Designing a minibinder against a Kitasatospora VOC family protein

A proline in a proline-rich loop marks this site, where side chains from two binder helices meet. The target is a VOC family protein from an unclassified Kitasatospora, possibly one domain of it, and the binder has 83 residues. All structures and binding effects here are computed, not measured.

Target sequence: MAILKTYARLWVDSLDEALPLLRTLTGAEPDLRLGFEAVELAAVGDFLVIAGTAGERARYAHATATVVVSDLDELRATLLAAGAVITTPETPAPTGRFLYARHADGAEIEYVEWTAELVRRIVRPAP

Starting binder: SREEVIALAEFFIKLAGEKIADNYFWLFEEMSEEEQYEVMENYLFRALRLLNETDDEEEKERIIRNAASFALFFRARQAERSQ

At the start, binder Y43, R46, L50 and I63 surround that proline, target P92, while binder residues 23 to 26 run along the target strand from R33 to G35. Each mutant is made from the running best, initially the starting binder.

Could you please tell me whether E30→V/Y43→Q loses or gains predicted affinity? It loses a great deal. Binder E30 only grazes target R121, whereas Y43 rests against target P92, A93 and P94. The mutant cannot be placed reliably. Losing an aromatic ring against prolines is a plausible cause, but neither replacement is tested alone.

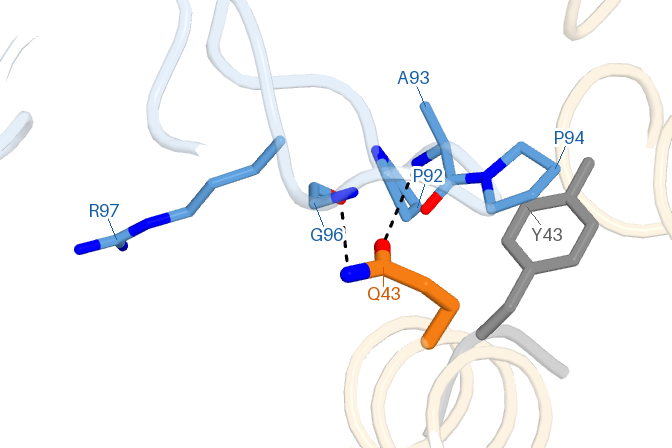
Binder Y43→Q beside target P92 to R97, with the old side chain gray, the new one orange and the target's residues blue. Throughout, dashed lines are the polar contacts of just the one model drawn; some don't hold up in repeat predictions, and the text doesn't count them.

Is the predicted effect of F25→Y/E59→R on affinity positive, negative or null? About null, so neither is kept. The binder shifts pose, and position 25 leaves target P94 and T95. Position 59, now positive, trades contact with target P89 for a salt bridge to target E56, perhaps offsetting that loss.

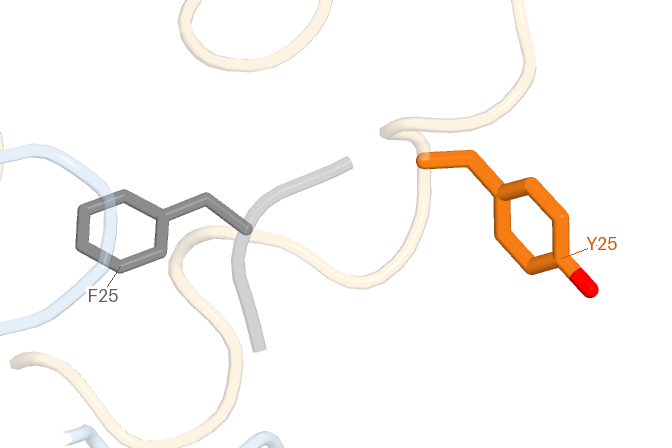
Binder F25→Y, with the old binder laid onto the new pose and no target residue near enough to draw.

Does F25→W/F70→L leave predicted binding better or worse? Far worse. Both phenylalanines touch target P94, with binder F25 also meeting target T95 and binder F70 meeting target F36. No dependable pose emerges, so the bulkier tryptophan, the ringless leucine or both could be responsible.

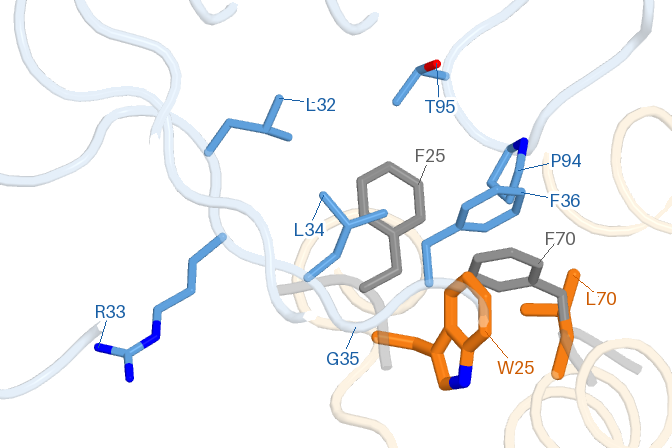
Binder F25→W/F70→L near target L32 to F36, P94 and T95.

Would A47→Y make the binder bind any differently? Yes, far more weakly, by prediction. Binder A47 just brushes target P92, and the mutant finds no clear placement. There is probably no room for a large ring among the side chains already around that proline.

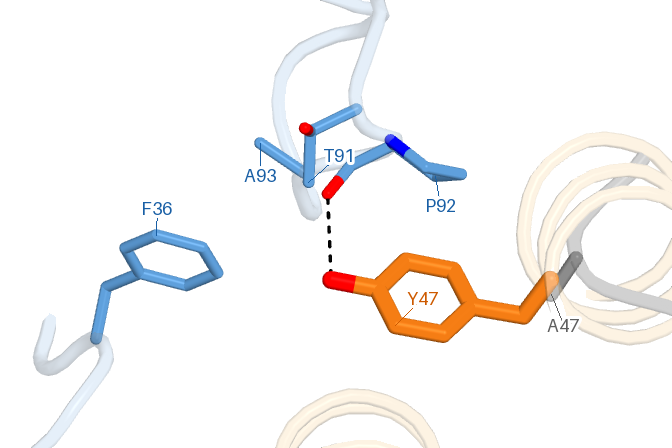
Binder A47→Y near target F36, T91, P92 and A93.

True or false: F25→L/W26→I binds less tightly than the running best? False; it is predicted to bind more tightly and becomes the running best. Binder L25 keeps target T95 but gives up P94. Binder I26, like the tryptophan, lies against target R33 and shares a backbone hydrogen bond with it, while binder Y24 loses touch with that arginine. These contacts do not explain the gain.

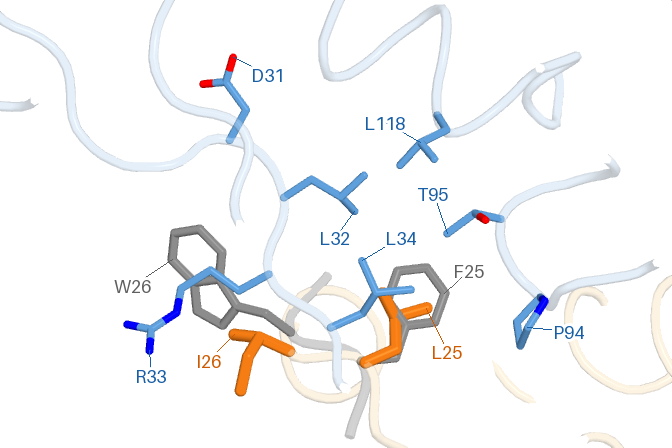
Binder F25→L/W26→I near target L32, R33, L34, P94 and T95.

Could you say whether L25→Y loses or gains predicted affinity? Neither, so leucine stays. The larger ring reaches target L34 and P94 as well as T95. However, binder L27 loses target L118 and R121, and binder I63 loses target P92, so the changes may cancel.

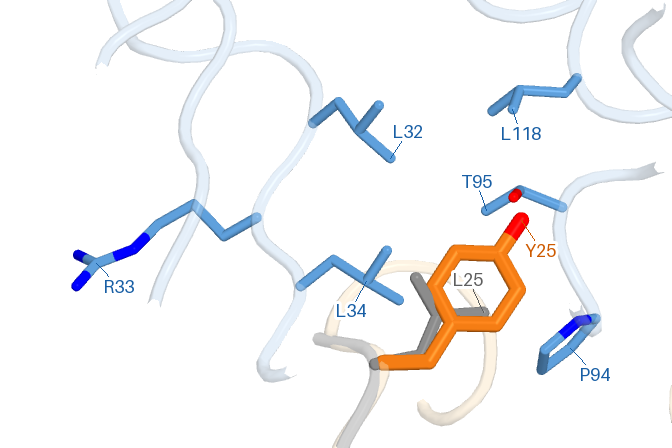
Binder L25→Y near target L34, P94, T95 and L118.

Is the effect of N23→Y/Y24→F on computed affinity positive, negative or null? Strongly negative. Binder N23 hydrogen-bonds to the backbone of target E37, and binder Y24 to target E40 and the G35 backbone. The mutant has no trustworthy pose. Removing the amide and the hydroxyl may cost polar anchors, though their shares cannot be separated.

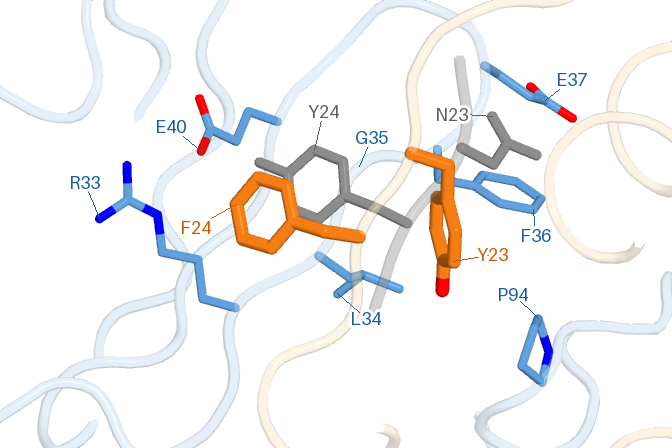
Binder N23→Y/Y24→F near target R33 to E37 and E40.

Does E59→N/R62→L leave the binder binding better or worse? Much worse, as modelled. Binder E59 touches target P89, while binder R62 lies against target R59 and F98 and forms a salt bridge with target E37. The mutant's placement is uncertain. Leucine cannot make that bridge, which may contribute.

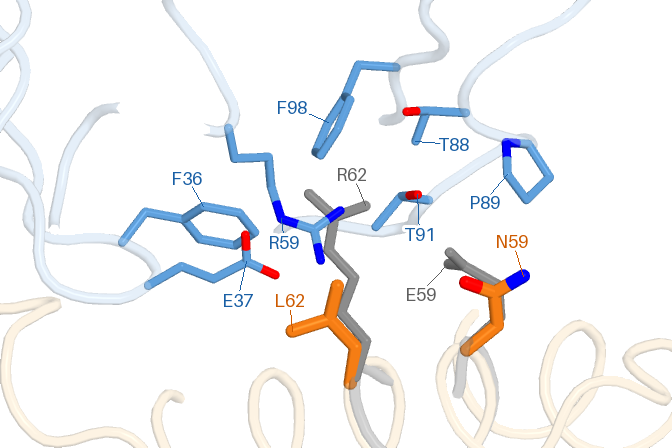
Binder E59→N/R62→L, laid onto the earlier pose, near target E37, R59, P89 and F98.

Would N66→Q change predicted binding? Yes, it becomes far weaker. Binder N66 touches target F36 and hydrogen-bonds to target E37; glutamine keeps only F36. Binder L50, E59 and R62 also lose packing against target E90, P89 and E37, respectively. One extra methylene seems enough to disturb the surrounding fit.

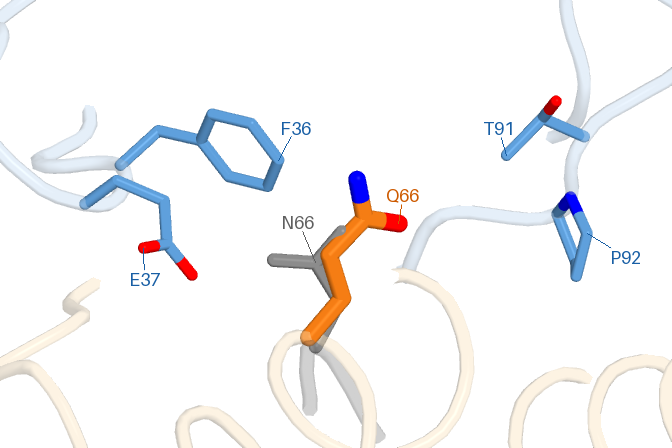
Binder N66→Q near target F36, E37, T91 and P92.

True or false: R46→N/F70→M is predicted to bind less tightly? True, by a wide margin. Binder R46 rests on target P92 and R97, whereas the shorter asparagine only skims P92 and G96. Binder M70 keeps target P94 but loses F36, and binder L25 and L27 shed contacts too. Poorer packing at either replaced position could be the cause.

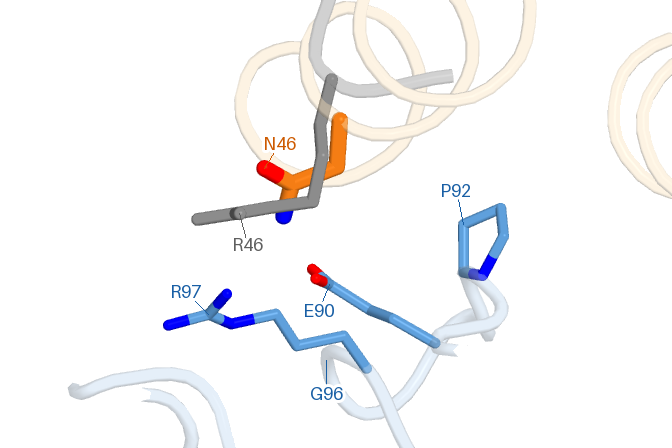
Binder R46→N near target E90, P92, G96 and R97.

Would you kindly tell me whether I26→E loses or gains affinity? It gains predicted affinity and is carried forward. Glutamate keeps the backbone hydrogen bond and packing with target R33. Binder Y24 regains that arginine, while binder L27 loses target L118. A negative charge beside arginine may help, although no salt bridge appears in this model.

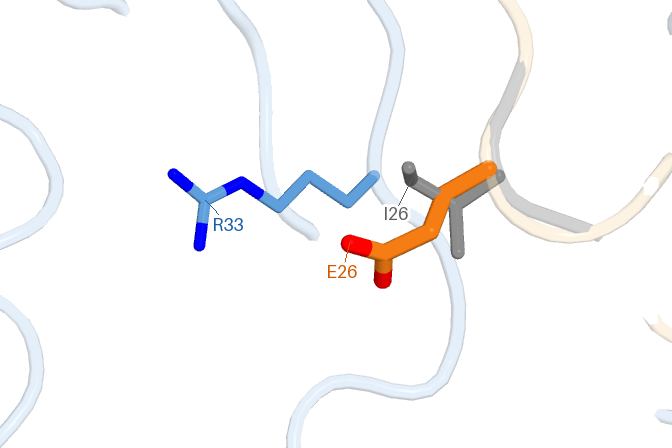
Binder I26→E beside target R33.

Is the modelled effect of Y24→S/N66→Q on affinity positive, negative or null? Heavily negative. Binder S24 still hydrogen-bonds to the backbone of target G35, but loses tyrosine's packing along the strand and its bond to target E40. Binder Q66 holds target E37 this time, and binder E26 and R65 gain salt bridges to target R33 and E37. The missing ring may matter, but N66→Q was already harmful alone.

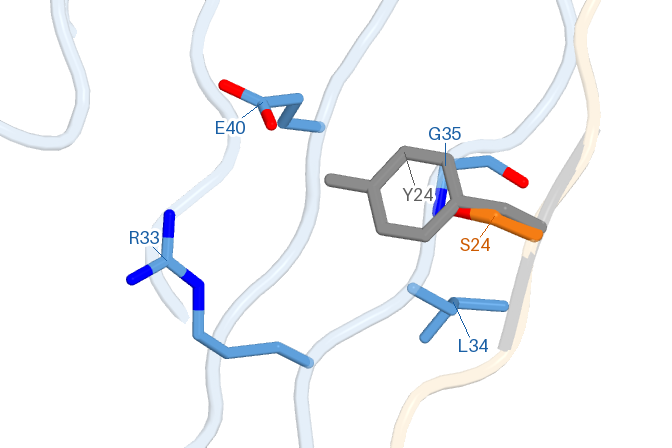
Binder Y24→S near target R33, L34, G35 and E40.

Does R62→H leave expected binding better or worse than the running best? Far worse. Histidine hydrogen-bonds to target E37 and R59, but the salt bridge to E37 is gone. Binder R46, L50 and E59 also lose packing around the target's proline-rich loop. Arginine's reach and charge both appear useful here.

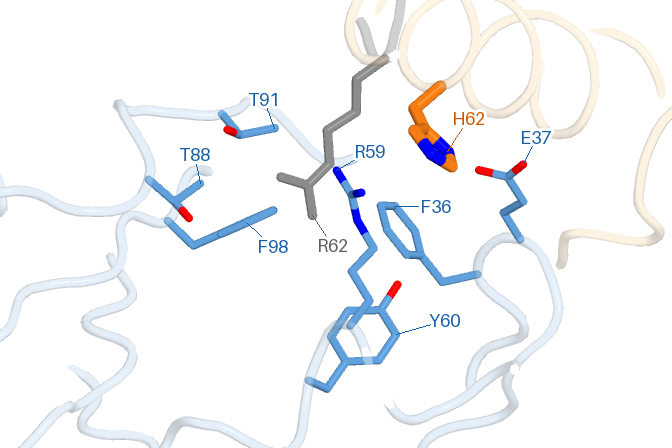
Binder R62→H near target E37, R59, Y60 and F98.

Would N23→Q/L25→Y make the binder bind any differently? Yes, more strongly in the prediction, and both replacements are kept. Binder Q23 hydrogen-bonds to the backbone of target F36 as well as E37, and binder Y25 adds target L34 and P94, though binder V39 loses target P94 and binder F70 loses target F36. L25→Y alone was neutral earlier, which hints at glutamine or the combination, but position 26 has changed since.

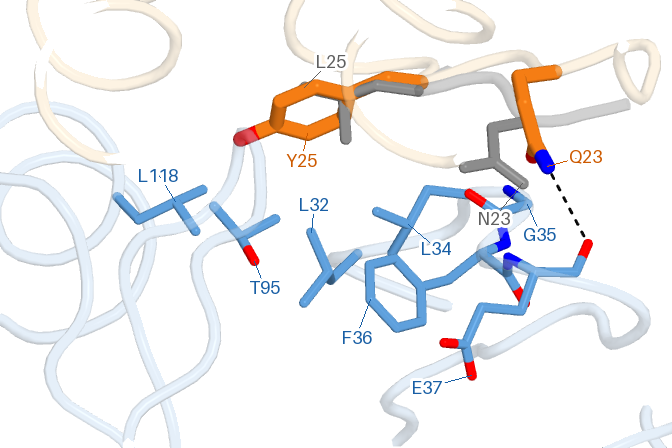
Binder N23→Q/L25→Y near target L34 to E37 and T95.

True or false: L27→F binds less tightly than the running best? True, its computed binding is much weaker. Leucine touches target I122; phenylalanine instead meets target P94 and T95, with a backbone hydrogen bond to target R121. New salt bridges form elsewhere, but binder E35 loses its bridge to target R121 and binder Q23 its bond to target F36. The ring probably forces a less favorable fit.

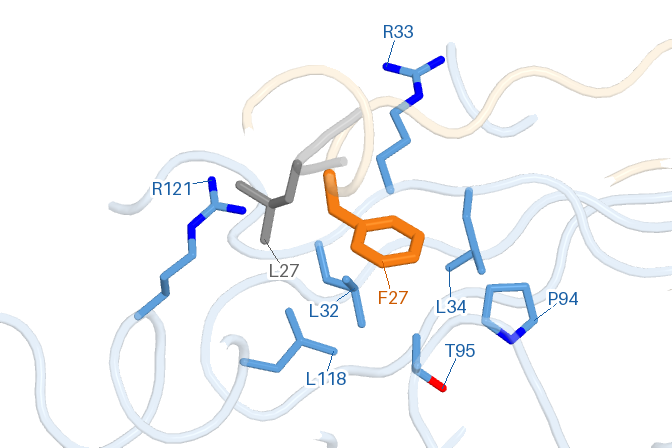
Binder L27→F near target P94, T95, L118 and R121.

May I ask whether S1→G/M31→L loses or gains predicted affinity? Neither, and the running best stands. Binder position 1 makes no lasting target contact with either residue. Binder L31 settles against target E117, which methionine only grazes, perhaps balancing the lost salt bridge between binder E35 and target R121.

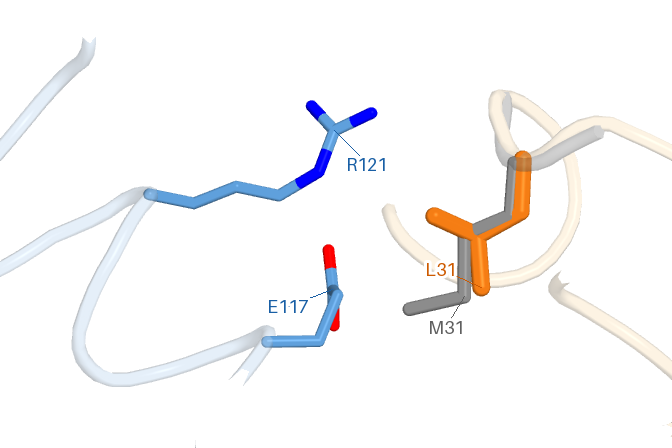
Binder M31→L near target E117 and R121.

Is the predicted effect of V39→I/A47→V on affinity positive, negative or null? Sharply negative. Binder V39 sits against target E117 and binder A47 against target P92, and enlarging both leaves no convincing pose. Crowding at 47 would agree with the tyrosine result, but position 39 may share the blame.

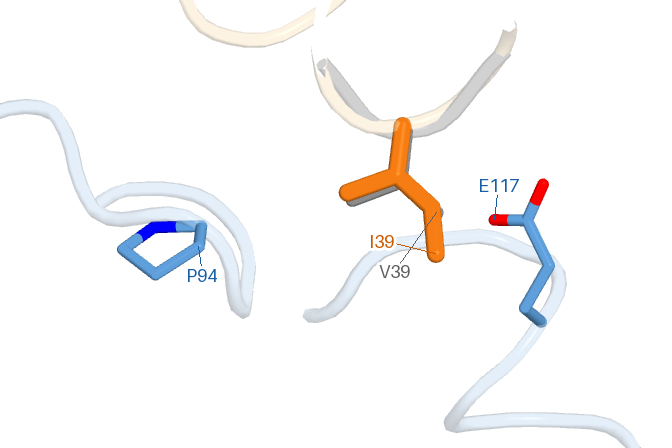
Binder V39→I, laid onto the earlier pose, near target P94 and E117.

The best design overall carries N23→Q/F25→Y/W26→E. It is predicted to bind far better than the start, with a confidently modelled interface.

Final binder: SREEVIALAEFFIKLAGEKIADQYYELFEEMSEEEQYEVMENYLFRALRLLNETDDEEEKERIIRNAASFALFFRARQAERSQ

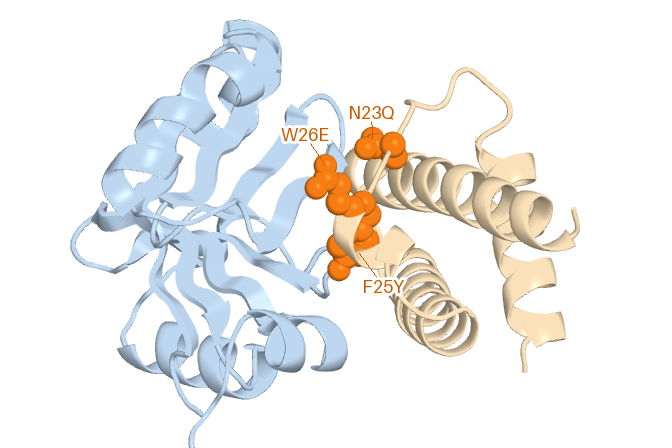
The whole final complex, with the target pale blue, the binder pale orange and side chains that differ from the start as orange spheres.

What does this target want from a binder? Along the target's strand, the predictions favor binder Q23 bonding to the backbone, Y24 supplying a ring and a bond to target E40, and E26 pairing backbones with target R33. Binder position 25 accepts leucine or tyrosine. Around target P92 and P94, they favor keeping aromatic Y43 and F70, long R46 and small A47 on the binder, though only position 47 was varied alone. Beside target E37, they favor the binder's long, positive R62 and short amide N66.

The predictions argue against bulk at binder position 47, phenylalanine for leucine at 27, a longer amide at 66 and a shorter, uncharged residue at 62. They also suggest that extra salt bridges need not make up for disturbed packing.